# Shaping a Minibinder Against a Hemerythrin Domain-Containing Protein

Our target was a hemerythrin domain-containing protein from Hydrogenophaga sp.: MRPKCPPRVRDALDQLLLDHEQIRKLLRQYDQLRLTDETGAEGRAERVDDLCDALSRLAHLEEGIFYPAVRRVLGRTASAQATFCDHARLRGLIAQLDEMPPGDRACDAVVADMGDCVLPWMNAAPAKLFVAVRLAGLDTLTLGREMALRRRREPPAKRLKPVPGPTGSTWLAASGWPQPGRLASG

Our starting point was this 88-residue minibinder: MPLSKEEIVEVGKKAMEDFGTKSGAVYEAFKNFLKLYSKADFEDPLAGLKSMYEKFFKYFKDALPDEADELKELYEAFIKKIEEKEAQ

Structure prediction before any mutation:
Amino acid sequence: MRPKCPPRVRDALDQLLLDHEQIRKLLRQYDQLRLTDETGAEGRAERVDDLCDALSRLAHLEEGIFYPAVRRVLGRTASAQATFCDHARLRGLIAQLDEMPPGDRACDAVVADMGDCVLPWMNAAPAKLFVAVRLAGLDTLTLGREMALRRRREPPAKRLKPVPGPTGSTWLAASGWPQPGRLASG
Amino acid sequence: MPLSKEEIVEVGKKAMEDFGTKSGAVYEAFKNFLKLYSKADFEDPLAGLKSMYEKFFKYFKDALPDEADELKELYEAFIKKIEEKEAQ
């Protein structure tokens, strides 16, 4: 049997959209398992692990590859910050889940908060950030190849951890990403 | 004398230099707009430019409303340079 022709490397934005769909699927699966009793605890625990891993991988790709490239072409814009994922809040939620026993019902509220954290951003990105990136002419094919290589060469997703920052107010400021209402935040 | 597409693109590059954009997003978007324009074919290059700009601006304004006025100002300066060149 001949191997399938390998798929073309997707551009950076398509890869992120696939990550978003995986995260939505995991959130829906957890929501269904939330209705189960103790017999569902193993499934709930597995979905928490999958969620934390998927979100950590997405955040690492964004911080290490995607956001630096976006900053180069879009610079500081108030609209761009309104569409970015709050990685600082996400890091806190992952840390809470990591401290809980697997399958613990206390996870239900934290997973719900996790959805509240990421879904608005994931829902807004295609019409806002991604359009802006395409209009500014970012080479999303080259960036997509870089992201695909990172996915293959890194070990399984390293869990996202709280960033020790000077204020702890925004990790985007510590990463050099502009904040709304500020010029040249550095 | 009506400008060719290639002459319009060169006027656009000059307009970018003279305008001195403050926003990196406006600079990169306008640069990309000229690149996309240069790859397209038009029976009337100026009418094609204007039609293409209208679509580009609509998307830009929806995505980056705070930067939209600057892009519009740059475009207006660009159109003015075209009109000056055509009057020569």

Let's begin with the site, a largely helical, hydrophobic surface formed by two stretches of the target, one around V73 and L74, the other from K128 to G137. On binder helix 2, A25 rested against target L74, E28 met V73, and N32 hydrogen-bonded to the backbone of L135. On binder helix 3, F56, Y59 and F60 gathered around target L135, while binder A63 and L64 covered A132.

Every structure and binding change here was computed, and none was measured. A script chose the substitutions and made each candidate from the current lead, the best design so far. Binder residues named here all lie between 24 and 67; higher numbers belong to the target.

## 1. E28→M/D62→E

At the outset, E28 on helix 2 lay against target V73, and D62 on helix 3 made a backbone hydrogen bond to target K128. Together, these substitutions seemed to help predicted binding greatly, and the candidate became the lead.

M28 touched both V73 and A136, E62 kept the hydrogen bond, and binder Y59 eased away from L135. Methionine plausibly suited this nonpolar patch better than a carboxylate did, although neither substitution was tested alone.

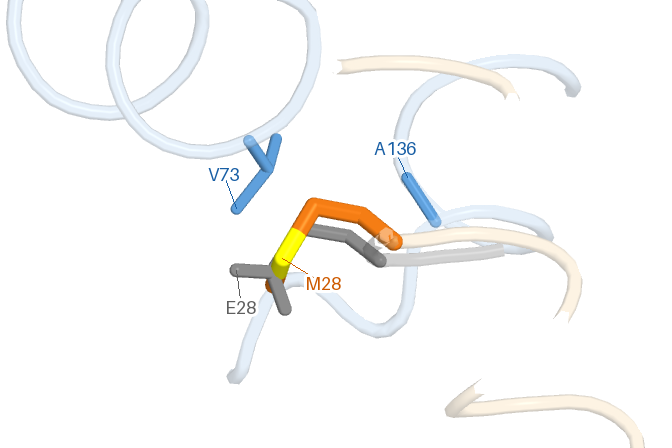
E28→M beside target V73 and A136, with the old side chain gray, the new one orange and target residues blue. Throughout, dashed lines are the polar contacts of just the one model drawn; the text counts only contacts that most of the models share.

## 2. A29→M

A29, on helix 2, only grazed target L135 and A136. Next to the current lead, the A29→M variant was predicted to bind far worse, and alanine stayed.

The binder could not be placed reliably, so there were no new contacts to inspect. The likely lesson was that a residue making little contact may still have little room to grow.

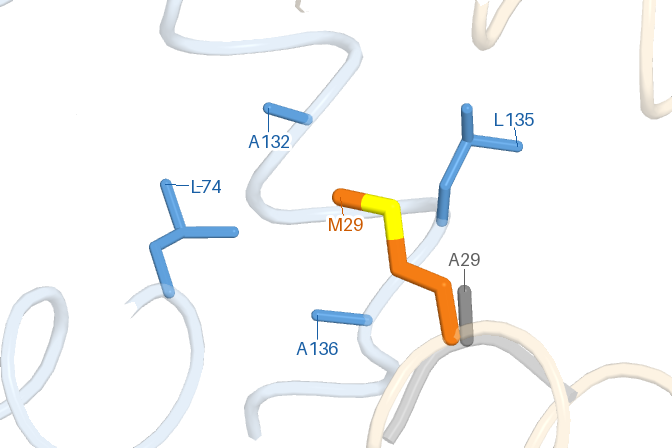
A29→M with target L74, A132, L135 and A136.

## 3. L64→T

L64 sat in the loop after helix 3, against target A132. Versus the current lead, L64→T was expected to be much the weaker binder, and it was dropped.

No dependable model of the complex emerged. Threonine is shorter and more polar than leucine, so it may have removed hydrophobic cover from A132 or unsettled the loop.

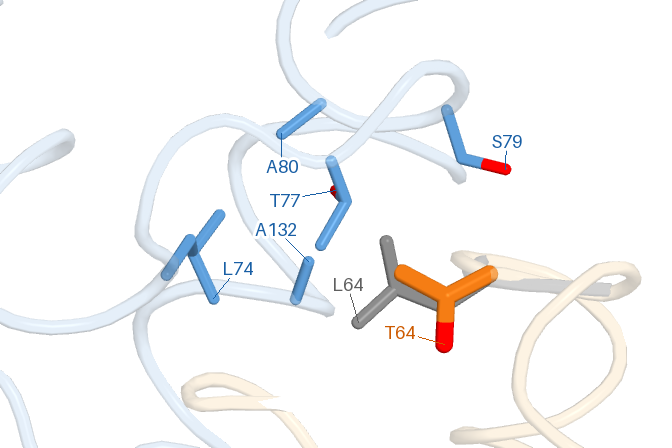
L64→T laid onto the lead's pose, near target L74, T77 and A132.

## 4. E67→Q

On helix 4, E67 leaned on target T77. As a variant of the current lead, E67→Q was a weaker binder in the prediction, so glutamate remained.

Q67 still touched T77, so the contacts did not explain the loss. Since the two side chains have similar shapes, the negative charge may have mattered.

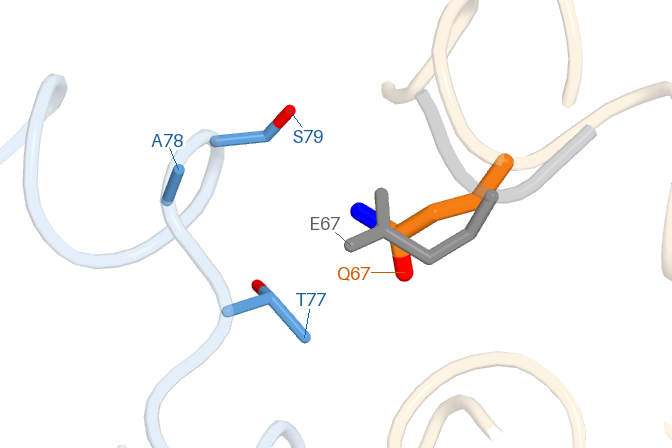
E67→Q alongside target T77, A78 and S79.

## 5. G24→Y/Y59→V

G24 on helix 2 scarcely reached target V73 and L74, and Y59 on helix 3 just brushed V131 and L135. The pair seemed to hurt modelled binding and was not kept.

Y24 now met V73, and V59 met L135, so closer contact was no guarantee of improvement. The ring at 24 may have fitted awkwardly, or valine may have weakened its helix; this candidate could not separate the two.

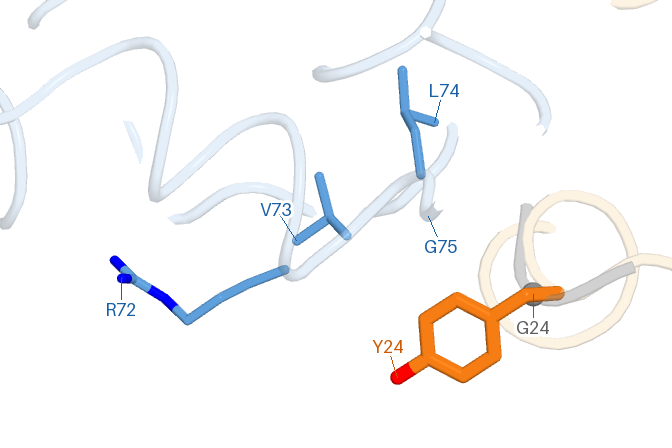
G24→Y beside target R72, V73, L74 and G75.

## 6. A25→Y/A29→K

Both alanines belonged to helix 2, with A25 nestled against target L74 and A29 at the fringe of L135 and A136. Next to the current lead, this variant was computed to bind far worse, and both alanines stayed.

Its position on the target was uncertain. Two large side chains could have held the helix away from the surface, which would fit the A29→M result, but the cost of Y25 itself remained unknown.

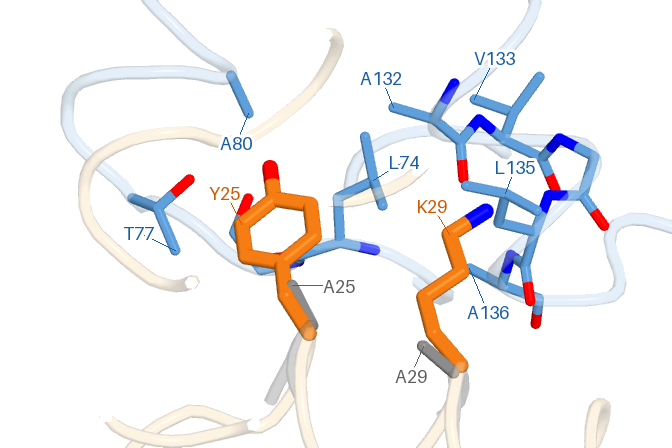
A25→Y/A29→K superimposed on the lead's pose, with target L74, G75, L135 and A136.

## 7. Y59→Q

Here Y59, with its faint contact to target V131 and L135, changed alone. Versus the current lead, Y59→Q was predicted to be the stronger binder, and it was carried forward.

Q59 settled against L135. A slimmer, flexible side chain could presumably lay its methylene groups on the leucine while leaving its amide in water. Valine had also reached L135, though in a candidate complicated by Y24.

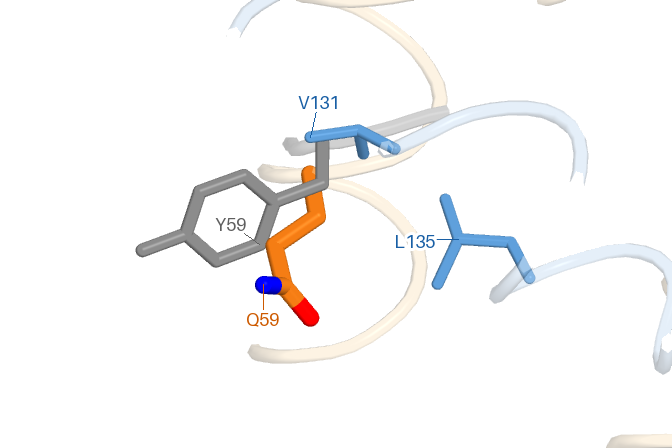
Y59→Q facing target V131 and L135.

## 8. G24→T

Back on helix 2, G24 still offered target V73 and L74 almost nothing. As a variant of the current lead, G24→T was a stronger binder by computation and took over as lead.

T24 fitted against L74 and G75. Farther away, binder D66 gained packing and a backbone hydrogen bond with target Q81, E67 gained contact with A78, and A63 lost touch with K128. Threonine probably filled a small gap and shifted how the binder sat.

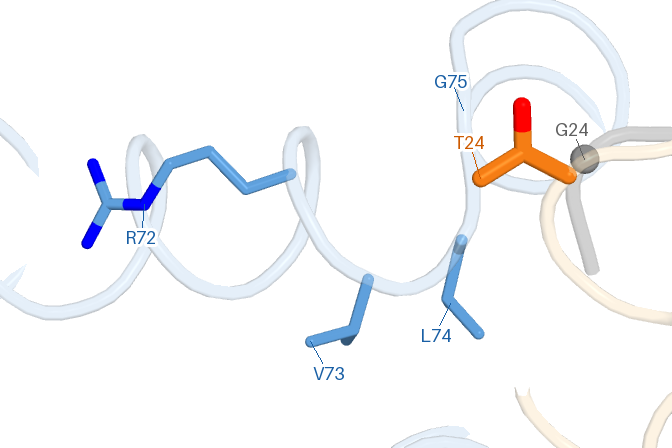
G24→T with target R72, V73, L74 and G75.

## 9. F60→W/A63→Y

On helix 3, F60 pressed against target L135, and A63 against V131 and A132. Enlarging both seemed to hurt predicted binding severely, so the lead was unchanged.

W60 retained L135, while Y63 touched A127, K128 and V131 but not A132. Binder E67 picked up T77, but T24 lost L74, and the backbone hydrogen bonds from A25 to L74 and from E62 to K128 disappeared. The added bulk probably levered the binder out of position, though neither substitution could be blamed individually.

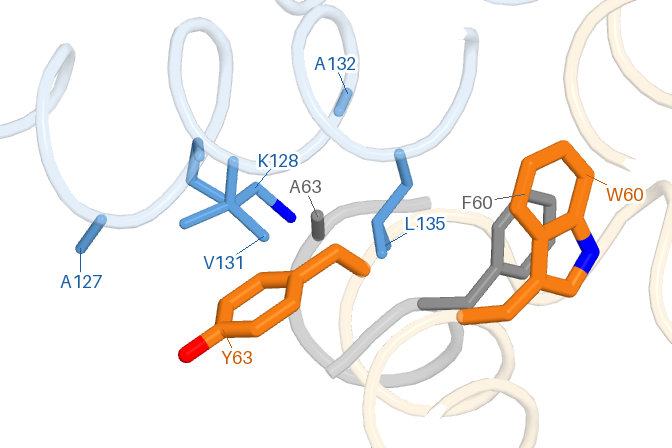
F60→W/A63→Y among target A127, K128, V131, A132 and L135.

## 10. A29→E/E67→L

A29 lay just within reach of target L135 and A136, while E67 rested on A78. Next to the current lead, this variant was expected to bind much worse, and it was set aside.

There was no trustworthy bound structure. Glutamate may have brought bulk and charge into a tight, nonpolar space, and leucine removed the charge at 67. Either could have contributed.

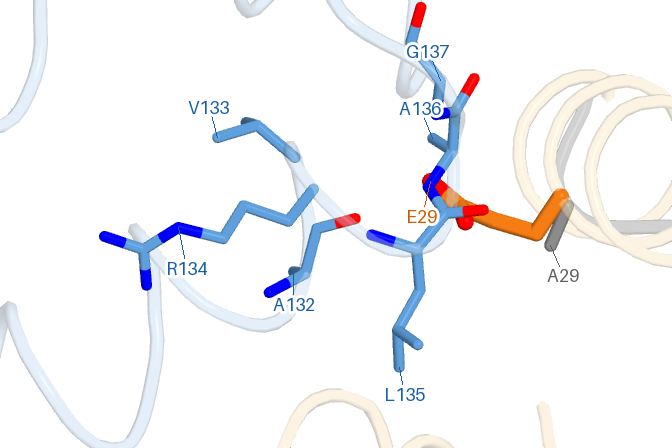
A29→E overlaid on the lead's pose, near target A132, L135 and A136.

## 11. A29→D/Q59→M

This candidate changed A29, at the edge of target L135 and A136, along with Q59, which lay against L135. Versus the current lead, it was modelled as by far the weaker binder and was discarded.

Again, the binding arrangement was unresolved. Methionine at 59 was never tested alone, but every replacement for A29 had accompanied a large predicted loss, suggesting that size there mattered whatever the charge.

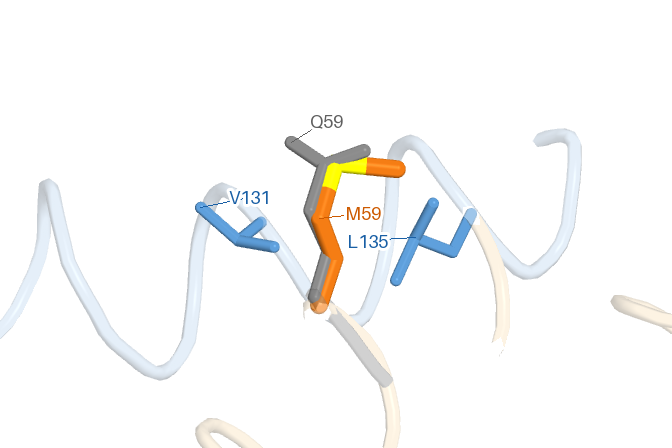
Q59→M placed on the lead's pose, with target V131 and L135.

## 12. M28→H

M28 on helix 2 bridged the two target stretches through V73 and A136. As a variant of the current lead, M28→H was predicted to be about equally effective, and methionine stayed.

H28 touched the same two residues. Apparently a fairly polar ring could cover this patch about as well as a flexible thioether.

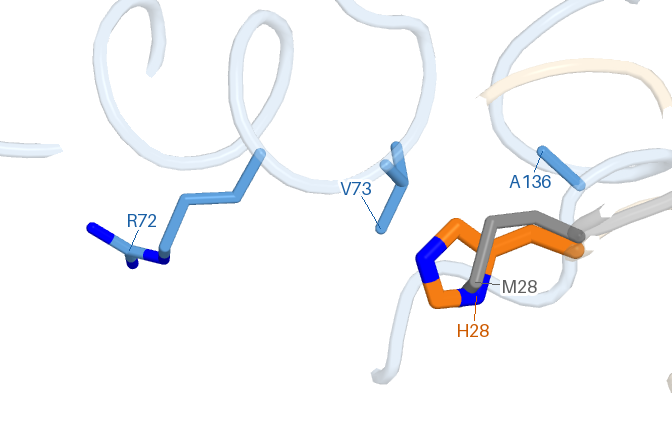
M28→H beside target R72, V73 and A136.

## 13. T24→F

T24 was tucked against target L74 and G75. Phenylalanine here seemed to hurt computed binding, so threonine was retained.

F24 met V73 instead, as tyrosine had. Binder A63 regained K128, but A25 lost its backbone hydrogen bond to L74, and D66 lost both its bond and its packing with Q81. An aromatic ring was probably too large for the seating that threonine allowed.

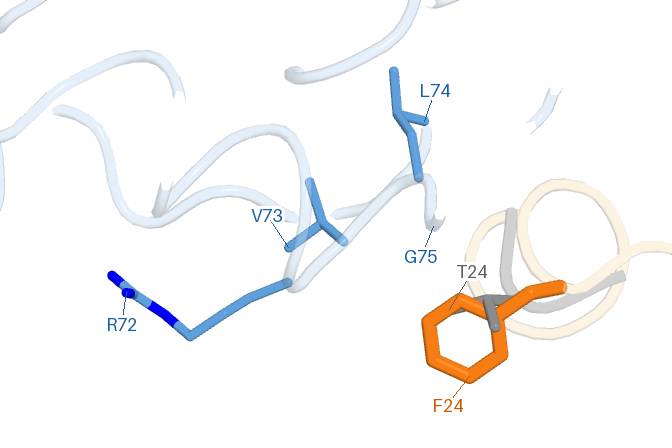
T24→F near target R72, V73, L74 and G75.

## 14. E62→L

E62 on helix 3 held target K128 through a backbone hydrogen bond. Next to the current lead, E62→L was predicted to bind about equally well, and glutamate stayed.

L62 made the same bond. Because that interaction used the binder's main chain, the side chain's charge probably counted for little, even near a lysine.

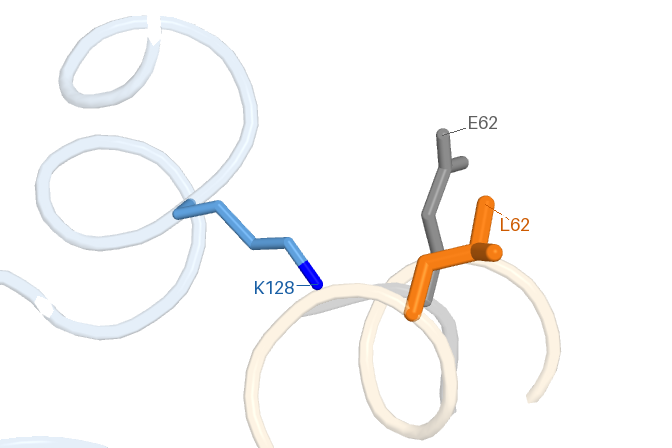
E62→L with target K128.

## 15. M28→Y

M28, you will recall, spanned target V73 and A136. Versus the current lead, M28→Y was expected to be about as good a binder, and the lead stood.

Y28 preserved both contacts. As with histidine, reaching across the patch appeared more important than the precise chemistry.

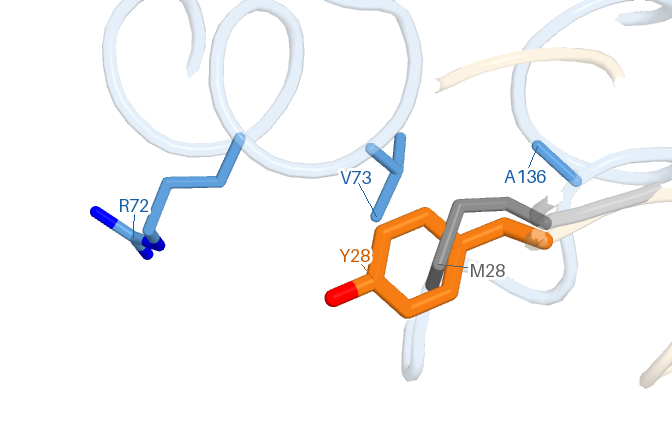
M28→Y alongside target R72, V73 and A136.

## What this target wants from a binder

The best design overall carried G24→T/E28→M/Y59→Q/D62→E. Its interface was modelled with confidence, and it was predicted to bind far better than the start.

Here is its sequence: MPLSKEEIVEVGKKAMEDFGTKSTAVYMAFKNFLKLYSKADFEDPLAGLKSMYEKFFKQFKEALPDEADELKELYEAFIKKIEEKEAQ

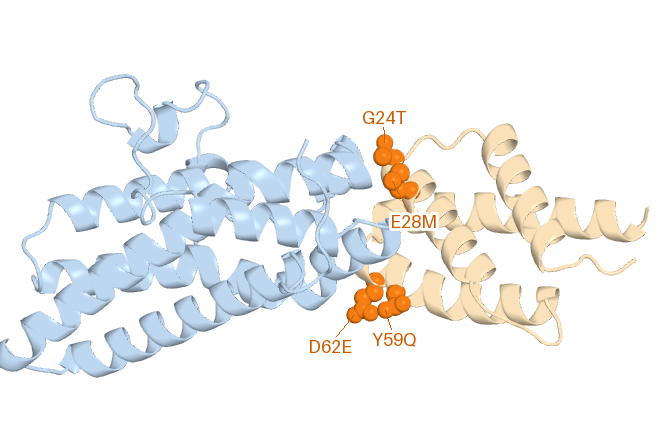
The final complex, with the target pale blue, the binder pale orange and the side chains that differ from the start as orange spheres.

So what did the predictions favor? They favored a close fit around target L74 and L135. Binder T24 and A25 met L74, with A25 adding a backbone hydrogen bond. F56, Q59 and F60 surrounded L135, and N32 bonded to the backbones of R134 and L135, although N32 and F56 were never varied. A63 and L64 covered A132, while D66 and E67 reached Q81 and A78.

Among side chains, the predictions preferred compact threonine at 24, small alanine at 29, flexible glutamine over tyrosine at 59, hydrophobic leucine at 64 and charged glutamate at 67. Position 28 accepted methionine, histidine or tyrosine, and 62 accepted glutamate or leucine.

They argued against an aromatic ring at 24, anything larger than alanine at 29, and a short polar residue at 64. Extra bulk at 25, 60 and 63 also looked risky, though that evidence came only from paired substitutions.